# An antibody Fv against the globin domain of Ascaris suum extracellular globin

The target was the globin domain of the extracellular globin from Ascaris suum.

Target sequence: CMKSLEHAKVDTSNEARQDGIDLYKHMFENYPPLRKYFKNREEYTAEDVQNDPFFAKQGQKILLACHVLCATYDDRETFNAYTRELLDRHARDHVHMPPEVWTDFWKLFEEYLGKKTTLDEPTKQAWHEIGREFAKEINKHGR

Starting Fv, with heavy chain (HC) and light chain (LC) each numbered sequentially: VH: QVQLVQSGAEVKKPGASVKVSCKASGYTLTDGVIHWVRQAPGQGLEWMGYIDAGYDAIKYNEKFRGKATMTSDTSASTAYMELSSLRSDDTAVYYCARSKFLLSPLDYWGQGTTVTVSS VL: DIVMTQSPSTLSASVGDRVTITCKASQDIYIALAWYQQKPGKAPKLLISDASTLQSGVPSRFSGSGSGTEFTLTISSLQPDDFATYFCQQYLYLPSTFGQGTKLEIK

Structure prediction before any mutation:
């Protein structure tokens, strides 16, 4: 799974910023109800997403989170602690998402990653397994 | 082309159980979410819950917790729903239906399975 | 649970009529609303997703609108094939819930 993340860079380059922006463009174009979780941006088009610096920043944060989840997967205690911190961080920022929204966002990320690079079946399965464990921890602690 | 084919009609006595199958084709079962929807005779639609084979996740409408049990067999591309301790008010048509995401519309439906519970 | 209330419960109309069916949610569901058509003895068929997105293969005479708590399905020129029962469904919050249905009958 770390190899597939090489195509979705996490740094400050314009390419890495564009990778994160492209994830959100995919979401806003293809899954409009999830726009609800982006206050004052519910009516954004892909062009609006492209031009708002918020999405470059959020995209980098999500790609970084995916790297951490992938890197910690074999250390279940650390993986679960990081997952709980992501949930707590959103709660502190008054972003209360049901567990299903977290899981659907993960599904969107997998779809985006598949567009970014060709994923063989073992790699697809690895991302599904990470998503499964992420969703399990969210369901224990999320509402 | 996505297709959901359900098992045939069942007639059961009160207290029995029934297991309805829903065979998916035209997509990989793990790439979608299977929901179960009940329609009592002459009544509307009632969401019973979902099973997400790709994420090993199941959610029940609380009204049906303990009554319904959802399972899947990925190798057979089939989802199942078992109803236990049947009563006459469990008589209904039971549909399986697919969504792309957990919180998304039901884009493909099975043909329905009529379960009749009578003494 | 979010209650979805459709009106009218029964609608009588003639071929060529413009008909409107409404669906009201007991709380804000943004645009997470679908419309289904069901003919007797058949499974429901998805017509509209996300309040206003027409599904592939659905005739353009069907349209949906609304957001928040109030939604409409409109058939601009009723055809014989359109006599059926219509349901709305919200899918923003679990349990997902359906309206009670609107039966569209020949006048």
């Amino acid at each position: 799974c770390m190899k597939s993340l090489e195509h979705a860079k996490v740094d400050t380059s314009n390419e890495a910023r564009q990778d994160g922006i492209d994830l959100y463009k995919h979401m806003f174009e293809n899954y409009p109800p999830l726009r609800k979780y982006f206050k004052n941006r519910e009516e954004y088009t892909a062009e609006d997403v492209q031009n708002d610096p918020f999405f470059a920043k959020q995209g980098q944060k999500i790609l970084l989170a995916c790297h951490v989840l992938c890197a910690t997967y074999d250390d279940r205690e650390t993986f679960n602690a990081y997952t709980r911190e992501l949930l707590d961080r959103h709660a502190r920022d008054h972003v209360h998402m049901p567990p299903e929204v977290w899981t659907d966002f993960w599904k969107l990320f997998e779809e985006y990653l598949g567009k970014k690079t060709t994923l063989d079946e073992p790699t697809k399965q690895a991302w599904h397994e990470i998503g499964r464990e992420f969703a399990k921890e969210i369901n224990k602690h999320g509402r | 082309q996505v297709q959901l084919v359900q098992s045939g009609a069942e007639v059961k006595k009160p207290g029995a159980s029934v297991k309805v199958s829903c065979k998916a084709s035209g997509y990989t079962l793990t790439d979608g979410v299977i929901h179960w929807v009940r329609q009592a005779p002459g009544q509307g639609l009632e969401w019973m819950g979902y099973i997400d084979a790709g994420y090993d996740a199941i959610k029940y409408n609380e009204k049906f917790r303990g009554k319904a049990t959802m399972t899947s067999d990925t190798s057979a591309s089939t989802a199942y729903m078992e109803l236990s301790s049947l009563r006459s008010d469990d008589t209904a048509v039971y549909y399986c239906a697919r969504s792309k995401f957990l919180l998304s519309p039901l884009d493909y439906w099975g043909q329905g399975t009529t379960v009749t519970v009578s003494s | 649970d979010i209650v979805m209330t459709q009106s009218p419960s029964t609608l009588s109309a003639s071929v060529g009529d413009r008909v409107t069916i409404t669906c009201k949610a007991s709380q804000d569901i943004y645009i997470a609303l679908a419309w289904y058509q069901q003919k007797p003895g058949k499974a429901p068929k998805l017509l509209i997703s996300d309040a206003s997105t027409l599904q592939s293969g659905v005739p353009s005479r069907f349209s949906g609108s609304g957001s928040g708590t109030e939604f409409t399905l409109t058939i601009s020129s009723l055809q014989p094939d359109d006599f059926a029962t219509y349901f709305c469904q919200q899918y923003l919050y679990l349990p997902s819930t359906f309206g009670q249905g609107t039966k569209l009958e020949i006048k």

The structures and binding effects described here, however plausible, were computed and never measured.

## The third heavy-chain loop and the helix around target Asp104

The first mutant combined HC Phe101Tyr and HC Leu102Gln in CDR-H3. The phenylalanine had rested against target Tyr31, Asp104, Lys107 and Leu108 (residues without a chain label are the target's). The leucine had touched Glu100, Thr103 and Asp104, hydrogen-bonding the last through its backbone.

This variant was predicted to bind more strongly than the starting Fv and became the best design so far. Tyrosine kept the ring's contacts and added a hydrogen bond to Glu111, while glutamine preserved the backbone bond. Either polar group may have suited this charged helix.

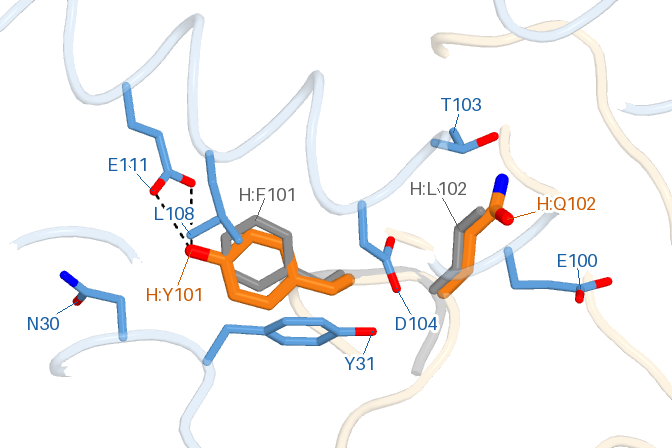
HC Phe101Tyr and HC Leu102Gln near Tyr31, Asp104 and Glu111, with old side chains gray, new ones orange and target residues blue. Here and below, any dashes link polar atoms that lie close in one sampled model; the text follows the consensus of the predictions, so the two can differ.

HC Tyr101Arg replaced that ring, alongside LC Asp50Val in CDR-L2, where aspartate had touched Pro32 and Pro33. The pair was a predicted loss for binding and was dropped. Arginine bonded to Tyr31 and paired with Glu111 but left Leu108, and HC Lys100 lost its own salt bridge to Glu111. Valine retained only Pro32. The arginine may merely have displaced an existing ion pair while sacrificing nonpolar contact.

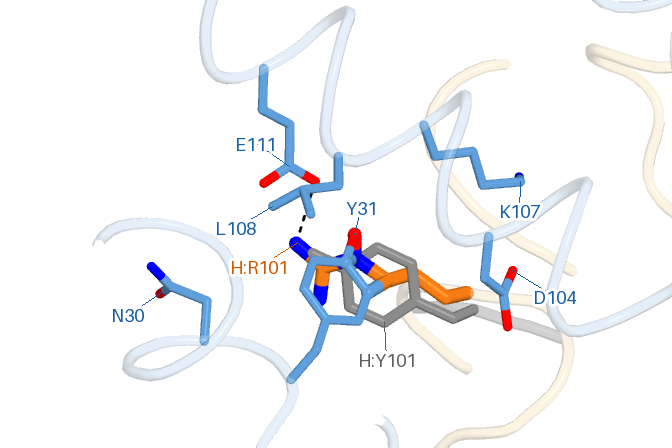
HC Tyr101Arg beside Tyr31, Leu108 and Glu111.

HC Lys59Arg, HC Tyr101Asn and HC Gln102His changed the same ring, the glutamine lying against Glu100 and Thr103, and a CDR-H2 lysine bonded to Glu100 and Asn139. Carrying all three, the binder was expected to attach far less firmly than the best design so far. Histidine added a hydrogen bond to Asp104, but arginine lost Asn139, and asparagine fell short of Lys107, Leu108 and Glu111. Removing the broad aromatic surface was again a plausible cost.

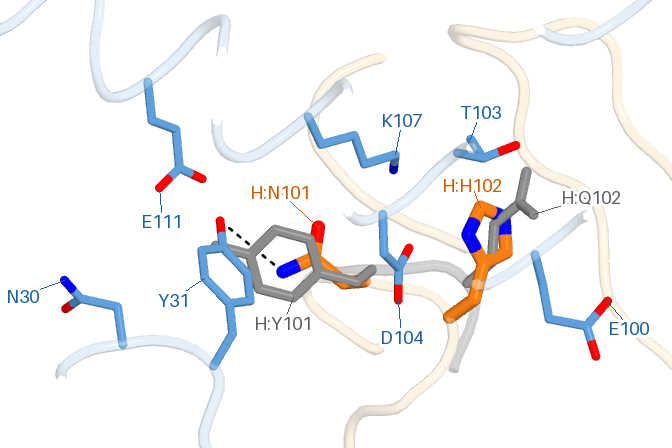
HC Tyr101Asn and HC Gln102His with Tyr31, Thr103 and Asp104.

## The flanks at target Lys36 and Trp106

The next mutant joined HC Gln102Pro, HC Leu103Ile and LC Tyr30Ile. Both HC residues had touched Glu100 and made backbone hydrogen bonds to Asp104; the CDR-L1 tyrosine had covered Pro33, Arg35, Lys36 and Glu42. Under these replacements, the modelled interaction was heavily disfavoured. No reliable arrangement of the complex emerged. Proline lacks a backbone amide hydrogen and could have broken a bond to Asp104, though its effect was not isolated.

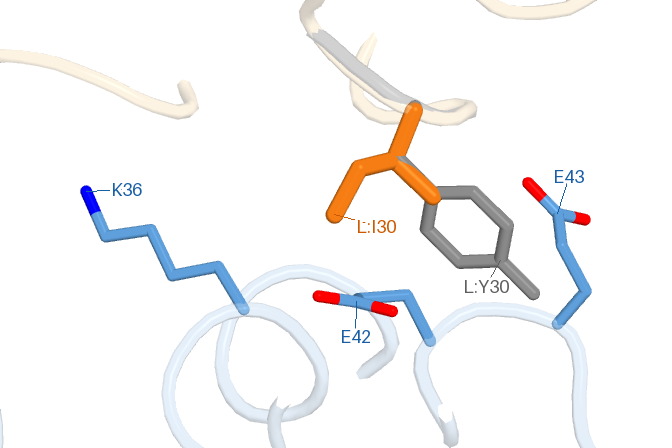
LC Tyr30Ile near Lys36, Glu42 and Glu43, with the old binder overlaid on the new pose.

LC Tyr30Arg altered the same CDR-L1 residue, together with HC Tyr55Leu in CDR-H2. HC Tyr55 had nestled among Thr103, Trp106, Lys107, His128, Gly131 and Arg132, hydrogen-bonding Glu110. Adding the pair made predicted binding much weaker. The binder could not be placed with confidence, perhaps because both flanks had lost an aromatic anchor.

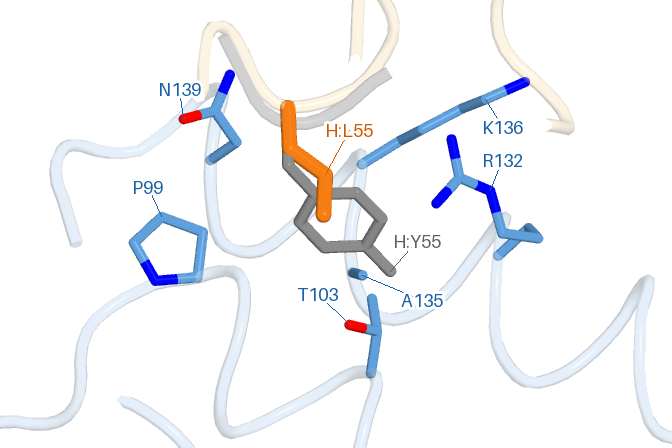
HC Tyr55Leu near Thr103, Arg132 and Asn139, with the old binder overlaid on the new pose.

HC Tyr55Trp enlarged that CDR-H2 ring, while HC Asp52His replaced a salt-bridge partner of Lys107. This variant showed far weaker computed binding than the best design so far. Histidine only grazed Lys107. Tryptophan reached Trp127 but gave up Thr103, Gly131, Arg132 and the bond to Glu110. A larger ring apparently could not compensate for the missing polar interactions.

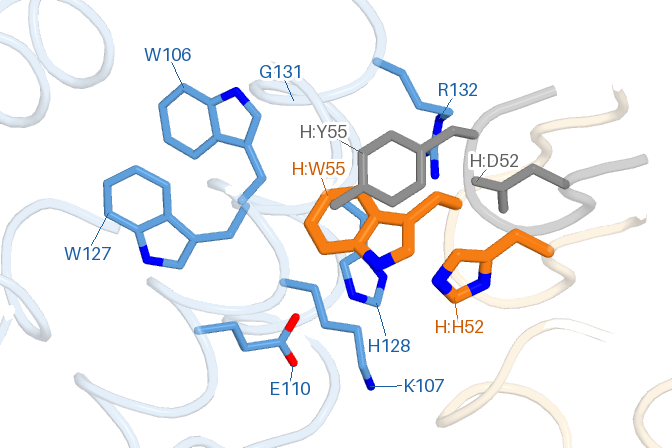
HC Tyr55Trp and HC Asp52His among Trp106, Lys107, Glu110 and Trp127.

## The light chain along target Pro33 and Lys36

HC Gln102Lys came with LC Tyr30Phe and LC Leu94Ala. The glutamine and the CDR-L3 leucine had both touched Glu100, and the tyrosine had hydrogen-bonded the Glu42 backbone. The combination was predicted to be binding-neutral and was not kept. Lysine formed a salt bridge with Asp104, phenylalanine kept the ring contacts without the hydrogen bond, and alanine scarcely reached Glu100. HC Tyr55 also lost its bond to Glu110, so gains and losses may have cancelled.

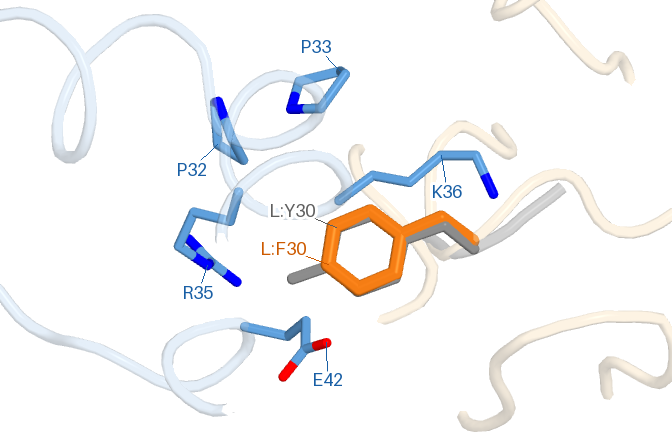
LC Tyr30Phe against Pro33, Arg35, Lys36 and Glu42.

LC Tyr30Phe was then paired with HC Tyr101Phe, replacing tyrosines hydrogen-bonded to Glu42 and Glu111, respectively. With both, the binder was expected to attach more firmly, and this became the best design so far. Both bonds disappeared, most ring contacts survived, and LC Tyr93 gained contact with Pro98. These changes did not readily explain the gain, but suggested that neither hydroxyl was essential.

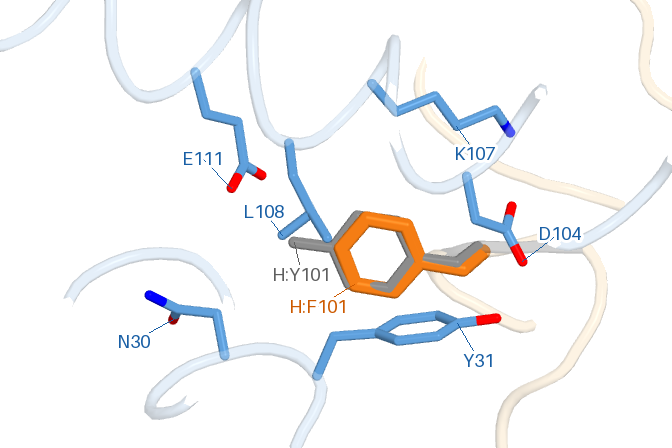
HC Tyr101Phe beside Tyr31, Lys107, Leu108 and Glu111.

HC Asp56Asn changed a CDR-H2 residue that had only brushed Arg132, and LC Tyr93Phe changed a CDR-L3 residue that had touched Pro98 and hydrogen-bonded Lys36. The modelled interaction was essentially unaffected, and neither replacement was retained. Asparagine stayed marginal, while phenylalanine kept Pro98 alone. The bond to Lys36 probably contributed little.

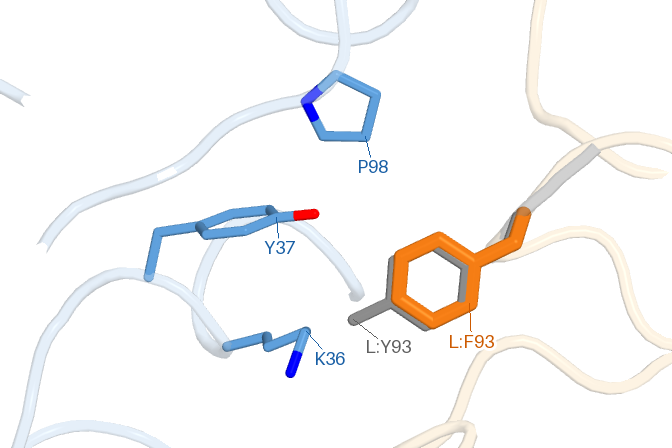
LC Tyr93Phe near Lys36, Tyr37 and Pro98.

LC Phe30Trp enlarged the ring lying across Pro33, Arg35, Lys36 and Glu42, while LC Tyr91Leu replaced a CDR-L3 residue at the fringe of Pro33. Adding them weakened predicted binding. Tryptophan exchanged Pro33 and Arg35 for Glu43, and leucine made no lasting contact. LC Ile31 and LC Asp50 also left Pro33, suggesting a light chain less well seated on that proline.

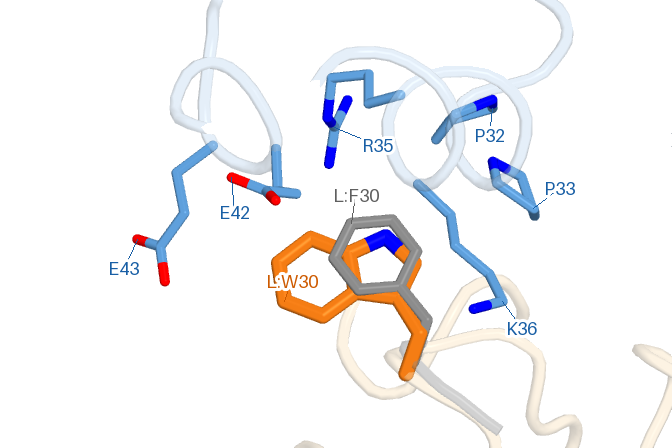
LC Phe30Trp with Pro33, Lys36, Glu42 and Glu43.

## The helical face from target Glu100 to Arg132

HC Gly54Asn and HC Leu103Lys replaced residues whose backbones had bonded to His128 and Asp104, respectively. The variant was expected to show weaker binding than the best design so far. Asparagine engaged His128 and Arg132, and lysine added Val101, but HC Tyr55 lost His128 and its bond to Glu110. Disturbing that tyrosine may have outweighed the additions.

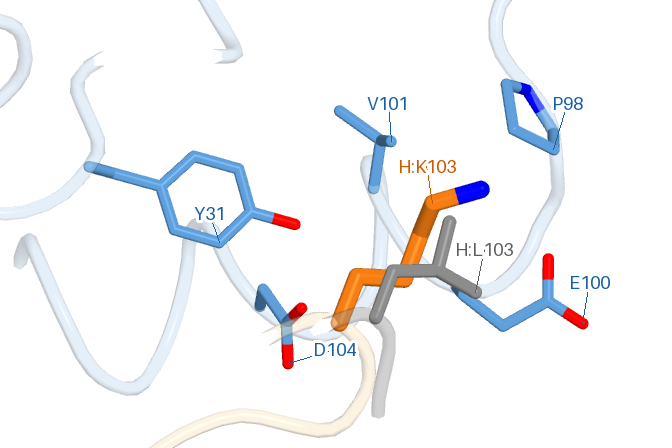
HC Leu103Lys beside Glu100, Val101 and Asp104.

HC Tyr55Phe removed the hydroxyl bonded to Glu110, and HC Gln102Leu restored leucine where glutamine had touched Glu100 and Thr103. Together they were a large predicted loss for binding. Phenylalanine kept most ring contacts but lost Glu110 and His128, leucine lost Thr103, and the salt bridge from HC Lys59 to Glu100 vanished. The hydroxyl plausibly mattered here, although the two replacements could not be judged separately.

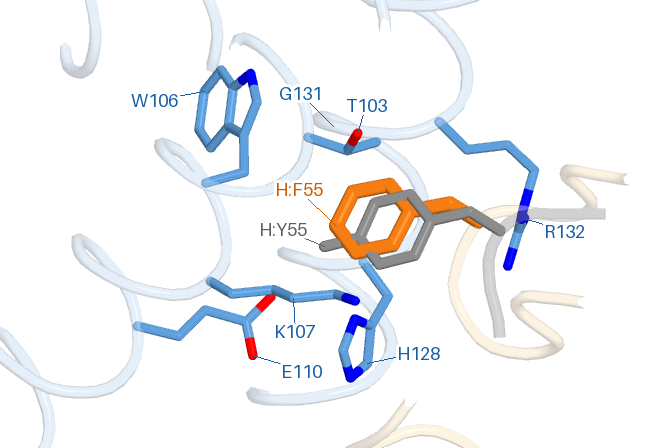
HC Tyr55Phe among Trp106, Glu110 and His128.

HC Phe101Tyr was next combined with LC Ala32Leu and LC Ser96Leu. The phenylalanine had contacted Tyr31, Asp104, Lys107 and Leu108, the CDR-L1 alanine had touched Pro33, and the CDR-L3 serine had no consistent partner. Carrying these, the binder was predicted to attach slightly more firmly, making it the best design so far.

Tyrosine regained the bond to Glu111, and HC Tyr50 bonded to Glu100. LC Leu32 covered both Pro32 and Pro33, although its neighbours withdrew from Pro33, and LC Leu96 found no steady partner. The small gain could have come from either the hydrogen bonds or leucine's nonpolar fit against the prolines.

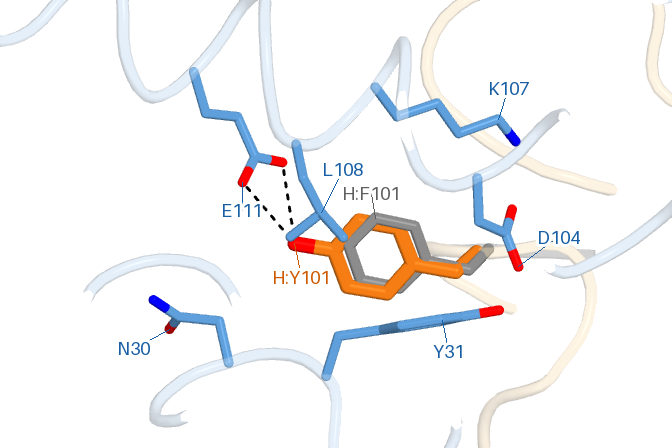
HC Phe101Tyr with Tyr31, Asp104, Leu108 and Glu111.

HC Tyr55Leu was then paired with HC Leu103Phe. The tyrosine had by now bonded to both Glu110 and His128, while HC Leu103 had engaged Glu100 and Asp104. Under this variant, the computed interaction was strongly disfavoured. The binder adopted a different pose, with HC Leu55 at Arg84 and Glu85 and HC Phe103 against Val68, Thr72, Thr78 and Tyr82. The move suggested that the original site had lost important support.

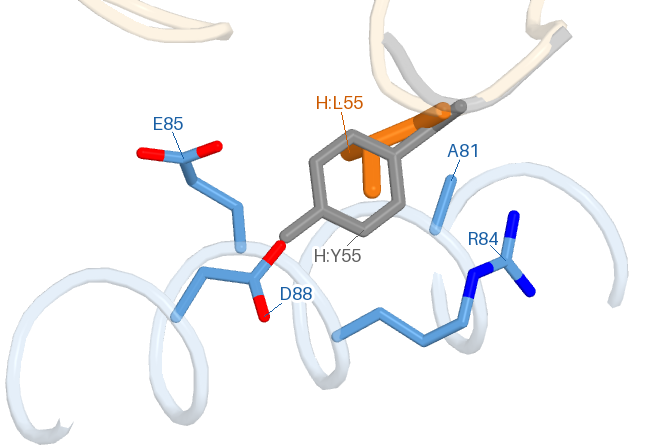
HC Tyr55Leu near Arg84 and Glu85, with the old binder overlaid on the new pose.

HC Gly54Tyr and HC Lys59Val replaced a glycine with backbone bonds to His128 and Arg132 and the lysine bonded to Glu100 and Asn139. Adding them made predicted binding little different, and they were not carried forward. The new tyrosine lay against His128 and bonded to Glu110, whereas valine hardly reached Glu100 and HC Asp52 lost its salt bridge. New hydrogen bonds from the heavy chain to Lys107 may have helped balance the exchange.

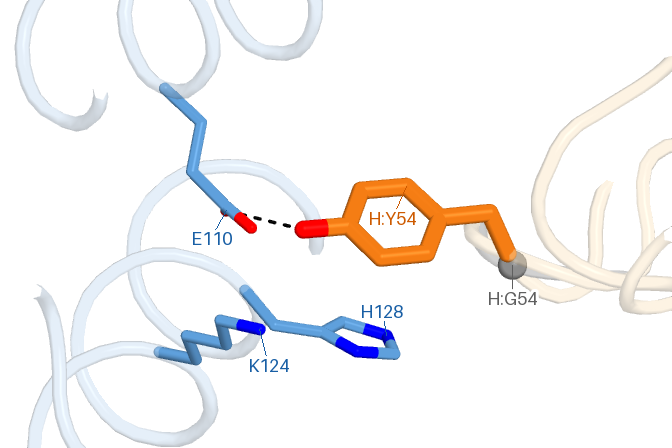
HC Gly54Tyr beside Glu110, Lys124 and His128.

HC Gly54Thr and HC Tyr55Leu changed adjacent residues that had both engaged His128 and Arg132. This mutant showed far weaker predicted binding than the best design so far. Its position on the target remained uncertain, but the result matched the other mutants lacking HC Tyr55.

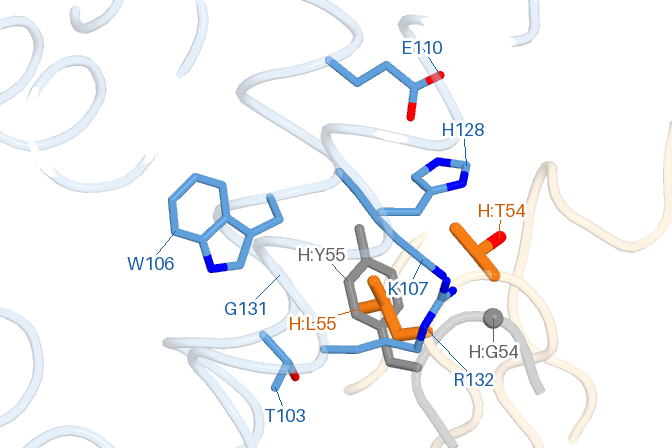
HC Tyr55Leu and HC Gly54Thr near Trp106, Glu110, His128 and Arg132.

HC Tyr55Arg and HC Gln102Asp replaced the tyrosine bonded to Glu110 and His128 and the glutamine touching Glu100, Thr103 and Asp104. They were a large loss for modelled binding, and no dependable structure resulted. Charge repulsion was one possible cause: the former pose would have put arginine near Lys107 and Arg132, and aspartate near Glu100 and Asp104.

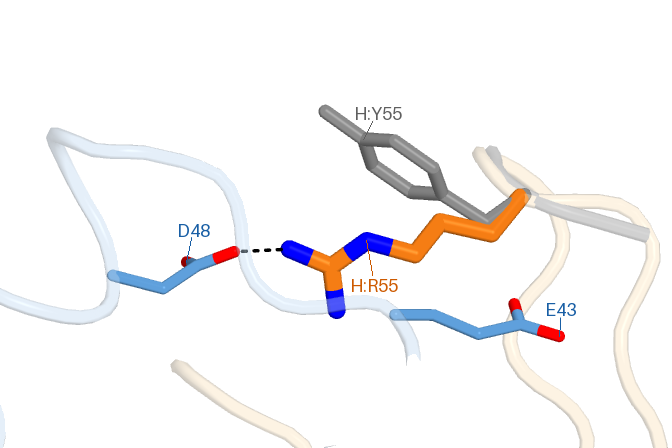
HC Tyr55Arg near Glu43 and Asp48, with the old binder overlaid on the new pose.

## The interface as a whole

The best design overall carried HC Phe101Tyr, HC Leu102Gln, LC Tyr30Phe, LC Ala32Leu and LC Ser96Leu. It was predicted to bind far better than the starting Fv, with a confidently modelled interface.

Final sequence: VH: QVQLVQSGAEVKKPGASVKVSCKASGYTLTDGVIHWVRQAPGQGLEWMGYIDAGYDAIKYNEKFRGKATMTSDTSASTAYMELSSLRSDDTAVYYCARSKYQLSPLDYWGQGTTVTVSS VL: DIVMTQSPSTLSASVGDRVTITCKASQDIFILLAWYQQKPGKAPKLLISDASTLQSGVPSRFSGSGSGTEFTLTISSLQPDDFATYFCQQYLYLPLTFGQGTKLEIK

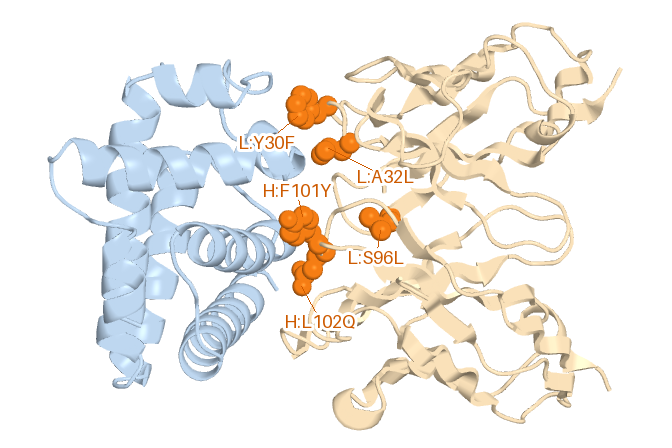
The final complex, with the target pale blue, the binder pale orange and side chains that differ from the start as orange spheres.

The predictions most consistently favoured keeping HC Tyr55, with its ring against Trp106 and Arg132 and its hydroxyl at Glu110. Every mutant replacing it fared far worse, though each carried another replacement too. They also favoured phenylalanine or tyrosine at HC 101, reaching Tyr31 and Leu108, followed by HC Gln102 and HC Leu103 with their backbones bonded to Asp104. Complementary charges at HC Asp52, HC Lys59 and HC Lys100 surrounded this core, although some salt bridges could be traded for other contacts.

On the light chain, the predictions favoured phenylalanine at LC 30 beside Lys36 and, more tentatively, leucine at LC 32 over Pro32 and Pro33. They disfavoured combinations that removed the aromatic ring at HC 101 or LC 30, introduced tryptophan at HC 55 or LC 30, or placed proline or aspartate at HC 102.